Q: The target is a quercetin dioxygenase-like cupin family protein from Granulicella: MSSSTAHHTSWAELPVEQLDSLLTRQFVTGSQVMLARLELKKGSTGPRHVHPNEQISYLAVGAMRFSIGEEGSAEERIVRAGDVLVIPGNLPHTAEAIEDTVIFDIFAPPRTEWLGRNNG

The starting antibody Fv, numbered sequentially along each chain, is: VH: QVQLVESGGGLVKPGGSLRLSCAASGFTFRLYYMTWIRQAPGQGLEWVSYISARGEETYYADSVKGRFTISRDNAKNSLFLQMNSLRVEDTAVYYCARGYDIPFFDVWGQGTTVTVSS VL: DIQMTQSPSSLSASVGDRVTITCRASQSIYTNVNWYQQKPGKAPKLLIYAASYLKSGVPSRFSGSGSGTDFTLTISSLQPEDFATYYCQQGYDYTRITFGQGTRLEIK

A model of the two together, with the target as the first chain:
């Protein structure tokens, strides 16, 4: 089965999705975990996310302002290069790039709706 | 609280135009994807269109491509659907709904009725 | 287009019964299915997203399961207020979102 074979690639080889004028995304996935690399220009504000996948974010370059939790009671947090943030599944969140940013997101289980988006 | 209110429905002849509006309140509108979903009399739900939070990404059902245009005004917390070249089969209740980059729809308006007939 | 076929198209059950409604996708969609309840004259309400995750405020008697092509909505102990039409919806191909044709549930 293809899932039992190691797969070696690089960010340079992976497709780049331009999600909007300020945001690009690349990802690679296994059967149980997904790794994504996002590049954000300063001022990029993501939509409000709610997903069952647990998320670990590693901020490699720049800084982001996260808003975590339900509207009206959300905690704001500045996440900077070198920081790691763990967001439990189903916890609403959004984030704005306050600098040009490179962030890596790990999801378990994988964000399989992203596979459908790439098909379109 | 969180509310979506559609307006702009009515009776129109085939080939005519209507513009639907959806007024949002009680949440930070600019952070959400928005969608239109319709339901013809006695029929099931049919997705029509969605628009990303910043408005840069739009998608349409094949049945409405080229005739309908989704748009939003984040300063006015408003979603719109411009419907041109209307056909009898566009007769339906039109709902606006709040969505996410994962396309599930957690808040719906009450709907506005569009009737296309001679 | 990904077709979503619901079964049965309608059913009747008694209060307290366990009810199961199925939805089959025409291709694998992993867990990208959502379930809605609609009462006559009302807008639909989201019950379950991502196949099995209950929306906040939805009674725990509702549950969802499945992956790939076959999905199930279960009501473990039917209540009088559960009379409604139920829809599944795929969110895998967001460029062509589709709903199942609906299942009408009547309570005896």
């Amino acid at each position: 089965m293809s899932s039992s074979t190691a797969h070696h690639t690089s960010w340079a080889e992976l497709p780049v999705e331009q999600l909007d004028s300020l945001l690009t995304r690349q990802f690679v996935t296994g059967s149980q975990v997904m790794l994504a690399r996002l590049e954000l220009k300063k001022g990029s504000t993501g939509p409000r996310h709610v997903h069952p996948n647990e998320q670990i974010s590693y901020l490699a370059v720049g800084a982001m302002r996260f808003s975590i939790g339900e509207e009206g009671s959300a905690e704001e947090r500045i996440v900077r290069a070198g920081d790691v943030l763990v967001i439990p599944g189903n916890l609403p969140h959004t984030a704005e790039a306050i600098e040009d940013t490179v962030i890596f997101d790990i999801f378990a289980p994988p964000r399989t709706e992203w596979l459908g988006r790439n098909n379109g | 609280q969180v509310q979506l209110v559609e307006s702009g429905g009515g009776l129109v002849k085939p080939g005519g135009s209507l513009r639907l509006s959806c007024a949002a309140s009680g949440f930070t509108f600019r952070l959400y994807y928005m969608t239109w979903i319709r339901q013809a009399p006695g029929q099931g739900l049919e997705w029509v269109s969605y628009i990303s939070a910043r408005g840069e990404e739009t998608y349409y059902a094949d049945s409405v491509k080229g005739r309908f245009t989704i748009s939003r005004d984040n300063a006015k917390n408003s979603l719109f659907l411009q419907m041109n070249s209307l056909r009898v089969e566009d007769t339906a209740v039109y709902y606006c709904a709040r969505g996410y980059d994962i396309p599930f729809f957690d808040v719906w308006g009450q709907g506005t009725t569009v009737t296309v007939s001679s | 287009d990904i077709q979503m076929t619901q079964s049965p198209s309608s059913l009747s059950a008694s209060v307290g019964d366990r009810v199961t409604i199925t939805c089959r996708a025409s291709q694998s969609i992993y867990t990208n299915v959502n379930w809605y309840q609609q009462k006559p004259g009302k807008a639909p309400k989201l019950l379950i997203y991502a196949a099995s995750y209950l929306k906040s405020g939805v009674p725990s008697r509702f549950s969802g399961s499945g992956s790939g092509t076959d999905f199930t909505l279960t009501i473990s102990s039917l209540q009088p207020e559960d009379f409604a039409t139920y829809y599944c919806q795929q969110g895998y191909d967001y460029t062509r979102i589709t709903f199942g044709q609906g299942t009408r549930l009547e309570i005896k």

A: All structures and outcomes here are computed, with each effect inferred by comparing predicted interfaces rather than measured.

Q: Light-chain R96, in CDR-L3, makes no lasting target contact. Is binding impaired by R96→P?

A: No, it is predicted to be preserved. Proline makes no lasting contact either, and the loop apparently tolerates its rigidity. The starting design remains the incumbent.

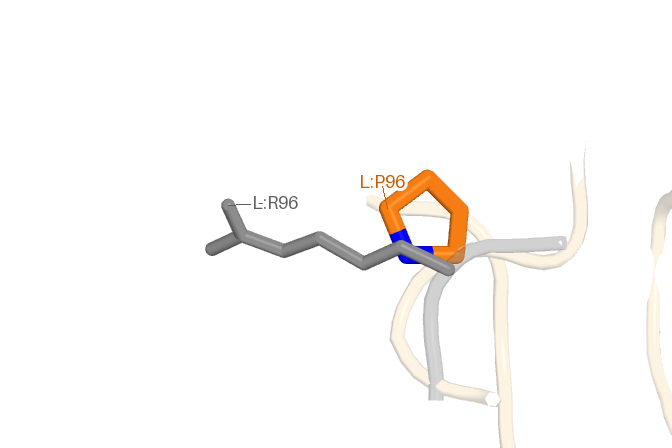
Light-chain R96→P, with the old side chain gray and the new one orange; target residues, blue in these close-ups, are too distant to appear. The close-ups each come from a single predicted structure, whose polar contacts are dashed; the discussion ignores those that don't recur across predictions.

Q: Light-chain Y30, in CDR-L1, rests against the target's helical T112 and L115, while light-chain framework Y49 hydrogen-bonds to target N90. Characterise the effect of Y30→W with Y49→H.

A: Very unfavourable: predicted binding suffers badly, and the incumbent stays. No reliable pose emerges, so contacts cannot explain the loss. Tryptophan may be too bulky, or histidine too short.

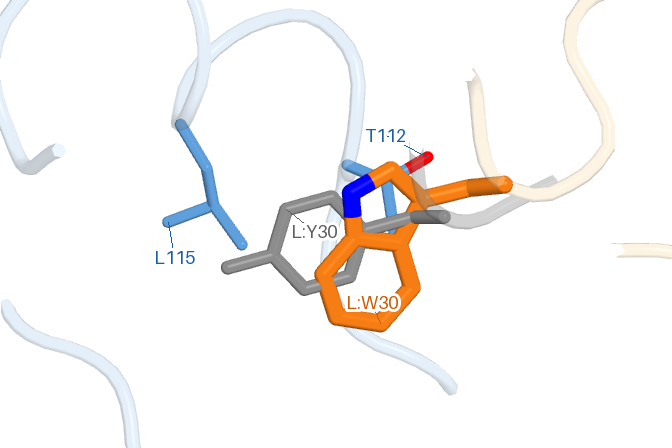
Light-chain Y30→W with target T112 and L115.

Q: Heavy-chain T28, in CDR-H1, hydrogen-bonds to target E71, and heavy-chain Y100, in CDR-H3, lies against target V50. Does the variant with T28→N and Y100→V hold on more tightly?

A: Seemingly not; its predicted grip loosens sharply, so neither mutation is kept. Its placement is too uncertain to read contacts, though valine may lack the ring's reach.

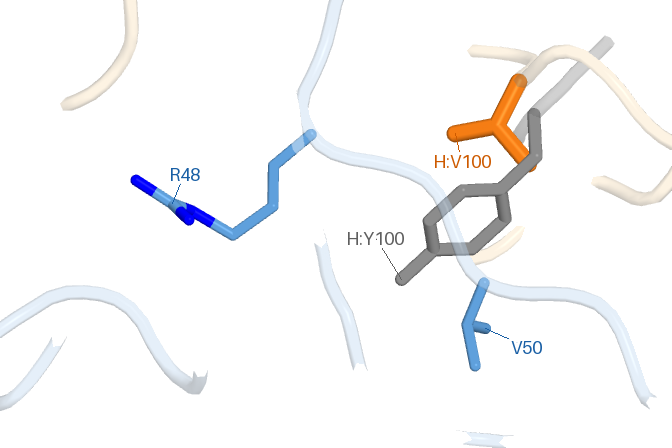
Heavy-chain Y100→V with target R48 and V50.

Q: Heavy-chain E57, in CDR-H2, forms a salt bridge with target R117. Evaluate E57→K against the incumbent.

A: It is predicted to outperform the incumbent, and replaces it. Lysine gives up the bridge and hydrogen-bonds to the backbone of target Q18. Its positive charge may also suit a region where heavy-chain E56 sits close to the target's acidic D20.

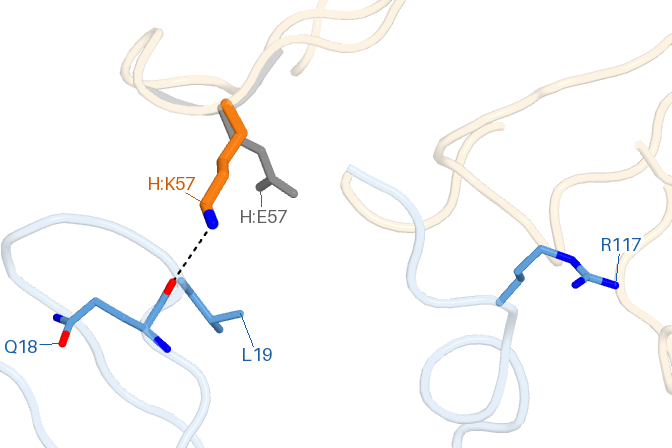
Heavy-chain E57→K with target Q18, L19 and R117.

Q: Light-chain Y49 now touches target V50 as well as N90. Light-chain Y92, in CDR-L3, covers target T112, L115 and G116 and hydrogen-bonds to the L115 backbone. Are Y49→R and Y92→R likely to hurt the interaction?

A: Yes, they are predicted to hurt it greatly, and the incumbent stands. The arginines retain the hydrogen bonds but lose the packing, and heavy-chain contacts with target P47, R48 and H51 also go. Flexible, charged side chains probably cover these surfaces poorly.

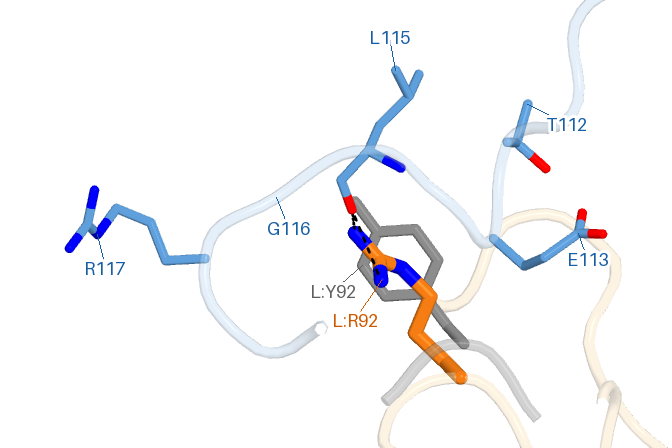
Light-chain Y92→R with target T112, E113, L115, G116 and R117.

Q: Heavy-chain Y33, in CDR-H1, leans on target P47, and light-chain Y92 covers the helix as before. Is binding impaired by Y33→V with Y92→F?

A: Not at all; predicted binding is enhanced, making this the incumbent. Valine has no consistent contact, while phenylalanine lies against target E113, L115 and G116 without the hydrogen bond. Heavy-chain L31 gains contact with target T94, and heavy-chain D101 a backbone hydrogen bond with target R48. The smaller valine may let the loops settle, but the credit cannot be divided.

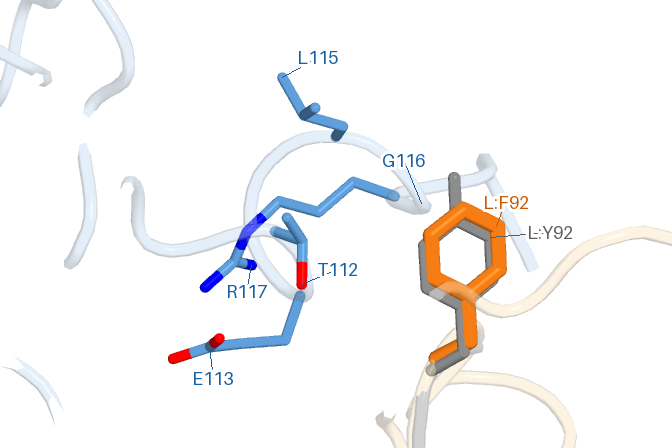
Light-chain Y92→F with target T112, E113, L115, G116 and R117.

Q: Heavy-chain L31, in CDR-H1, touches target T45 and T94 and shares a backbone hydrogen bond with target R48. Heavy-chain Y100 rests on target R48 and V50. Characterise the effect of L31→T with Y100→H.

A: Strongly unfavourable for predicted binding; the incumbent stays. Threonine keeps only the backbone bond, and histidine merely grazes R48 and V50. Hydrogen bonds from heavy-chain Y32 to target E71 and heavy-chain D101 to target R48 disappear. These smaller, more polar residues probably leave the surface underfilled.

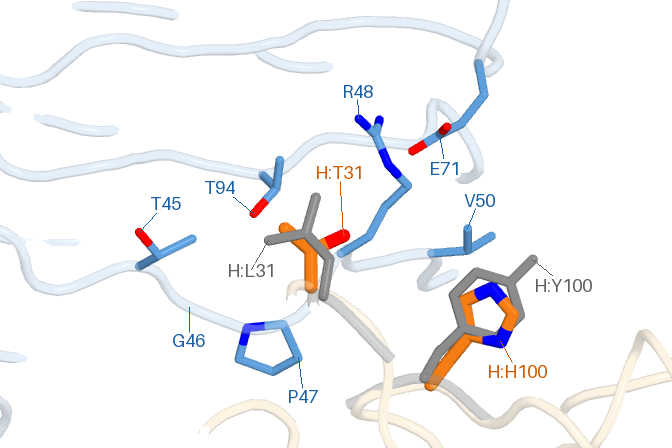
Heavy-chain L31→T and Y100→H with target T45, R48, V50 and T94.

Q: Heavy-chain E56, in CDR-H2, adjoins target D20 and hydrogen-bonds to target S21's side chain and backbone. Light-chain T95, in CDR-L3, just brushes target N118. Does the variant with E56→I and T95→E hold on more tightly?

A: Seemingly not; its modelled grip is far looser, and it is set aside. Isoleucine touches D20 but cannot bond to S21, and the new glutamate only skims target R117. Although heavy-chain K57 gains contact with target L19, the lost hydrogen bonds may outweigh any relief of charge repulsion.

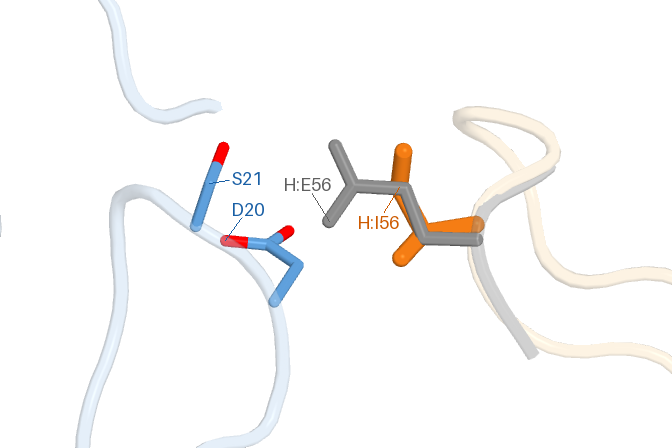
Heavy-chain E56→I with target D20 and S21.

Q: Heavy-chain L31 and E56 sit as before. Heavy-chain D101, in CDR-H3, hydrogen-bonds to target R48 and H49 and forms a salt bridge with target R111. Evaluate L31→E, E56→N and D101→A together.

A: The variant is predicted to fall far below the incumbent, which stays. There is no dependable pose to explain why. Alanine cannot supply aspartate's side-chain bonds, but the other mutations could also contribute.

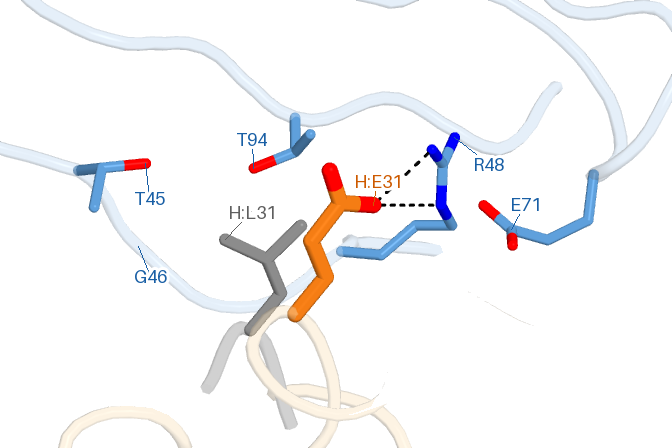
Heavy-chain L31→E with target T45, R48 and T94.

Q: Heavy-chain I102, in CDR-H3, contacts target H51 and E113. Light-chain Y30 and F92 lie along the target helix. Are I102→L, Y30→D and F92→H likely to hurt the interaction?

A: Yes, the predicted harm is large, so none is kept. Leucine retains only E113. Aspartate hydrogen-bonds to target T112 but loses L115, histidine scarcely reaches the helix, and light-chain N32 loses its hold on target T112 and E113. A new hydrogen bond seems poor compensation for broad nonpolar coverage.

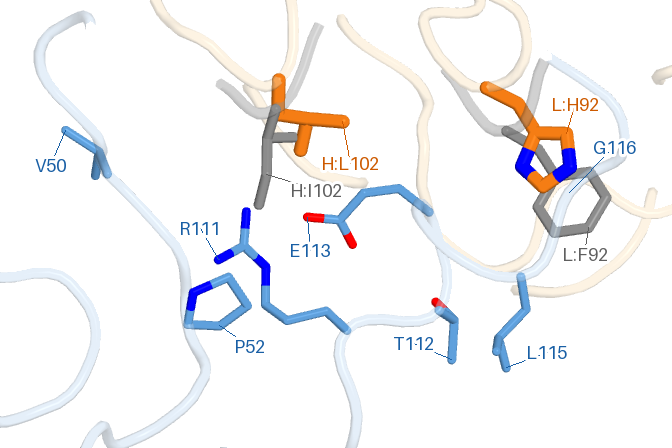
Heavy-chain I102→L and light-chain F92→H with target T112, E113, L115 and G116.

Q: Heavy-chain Y50, in CDR-H2, has no persistent target contact, and heavy-chain F104, in CDR-H3, touches target V50. Light-chain T95 still brushes target N118. Is binding impaired by Y50→N, F104→M and T95→S?

A: Not at all; it is predicted to improve, and this becomes the incumbent. Methionine keeps the V50 contact, while asparagine and serine make no stable contacts. Heavy-chain V33 now reaches target P47, but heavy-chain I102 loses target H51 and light-chain F92 loses target L115. These shifts do not clearly explain the gain.

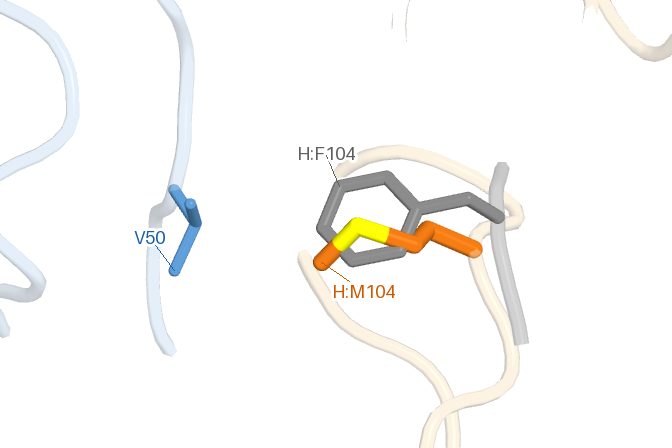
Heavy-chain F104→M with target V50.

Q: Light-chain Y49 lies against target V50 and N90, hydrogen-bonding to the latter. Characterise the effect of Y49→Q alone.

A: Neutral: predicted binding is about the same, and the incumbent stays. Glutamine hydrogen-bonds to target V50's backbone, while heavy-chain D101 loses its own bond there and heavy-chain E56 loses packing against target D20. The new bond may offset the losses, suggesting that this position needs no ring.

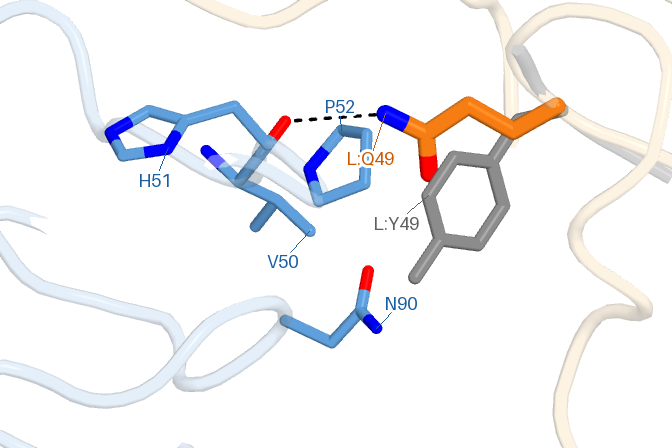
Light-chain Y49→Q with target V50, H51, P52 and N90.

Q: Heavy-chain R54, in CDR-H2, forms a salt bridge with target D20, hydrogen-bonds to target S21 and touches target L22. Light-chain Y49 retains its V50 and N90 contacts. Does the variant with R54→S and Y49→V hold on more tightly?

A: Seemingly not; the predicted grip is much weaker, and the incumbent remains. No trustworthy pose shows why, though serine lacks arginine's charge and reach, and valine's side chain cannot hydrogen-bond.

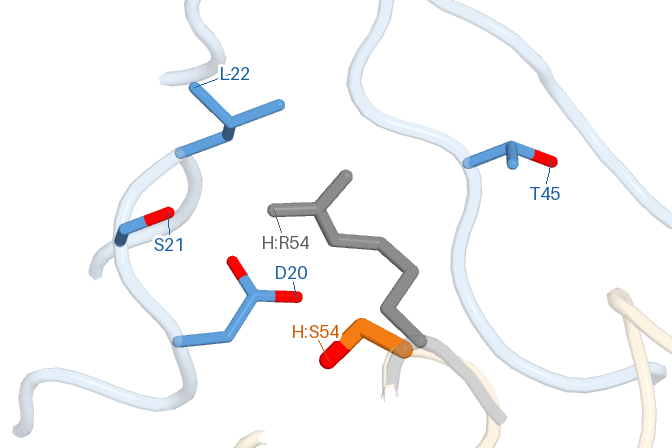
Heavy-chain R54→S, laid onto the earlier design's pose, with target D20, S21 and L22.

Q: Heavy-chain L31 touches target T94 and bonds to target R48's backbone. Light-chain D93, in CDR-L3, now forms a salt bridge with target R117. Evaluate L31→R with D93→P.

A: It is predicted to underperform the incumbent and is dropped. Arginine keeps leucine's contacts and adds a hydrogen bond to target T45, while proline only grazes target N119. Light-chain F92 regains target L115 and light-chain Y49 loses target V50. The missing salt bridge is a plausible, unproven cause.

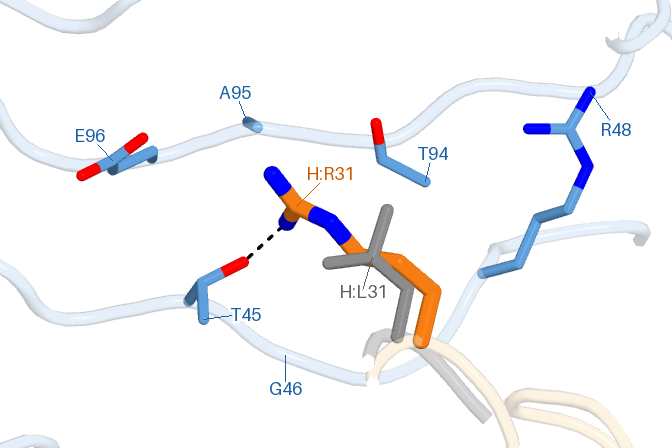
Heavy-chain L31→R with target T45, R48 and T94.

Q: Which design is best overall?

A: The one carrying heavy-chain Y33→V, Y50→N, E57→K and F104→M with light-chain Y92→F and T95→S. Its modelled interface is confident, and it is predicted to bind far better than the start: VH: QVQLVESGGGLVKPGGSLRLSCAASGFTFRLYVMTWIRQAPGQGLEWVSNISARGEKTYYADSVKGRFTISRDNAKNSLFLQMNSLRVEDTAVYYCARGYDIPMFDVWGQGTTVTVSS VL: DIQMTQSPSSLSASVGDRVTITCRASQSIYTNVNWYQQKPGKAPKLLIYAASYLKSGVPSRFSGSGSGTDFTLTISSLQPEDFATYYCQQGFDYSRITFGQGTRLEIK

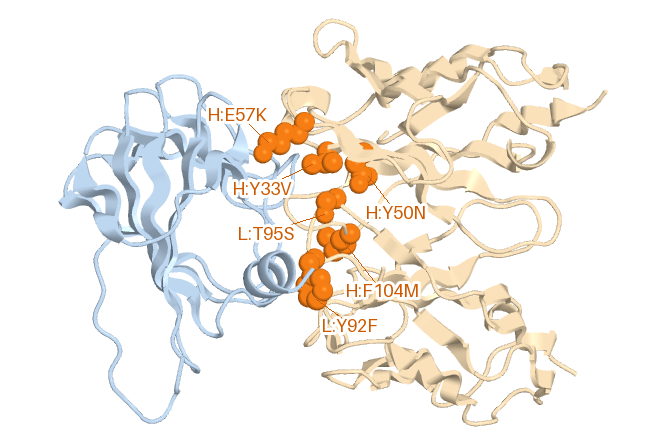
The final complex, with the target pale blue, the binder pale orange and side chains differing from the start as orange spheres.

Q: What does this target want from a binder?

A: The predictions favour nonpolar coverage of its P47–V50 loop by heavy-chain V33, Y100 and M104, and of its helix by light-chain Y30 and F92 and heavy-chain I102. Heavy-chain position 31 seems to need enough length to reach target T94.

They also favour matched polar partners. On the heavy chain, these are T28 and Y32 for target E71, R54 for D20, E56 for S21, K57 for the Q18 backbone, and D101 for H49 and R111. On the light chain, they are N32 for target T112 and D93 for R117, with tyrosine or glutamine at position 49.

Avoid trading the rings at light-chain 30 and 92 or heavy-chain 100 for small or charged residues, or stripping the polar groups from heavy-chain 54, 56 and 101. These cautions come from combined mutations, so each position's share is uncertain.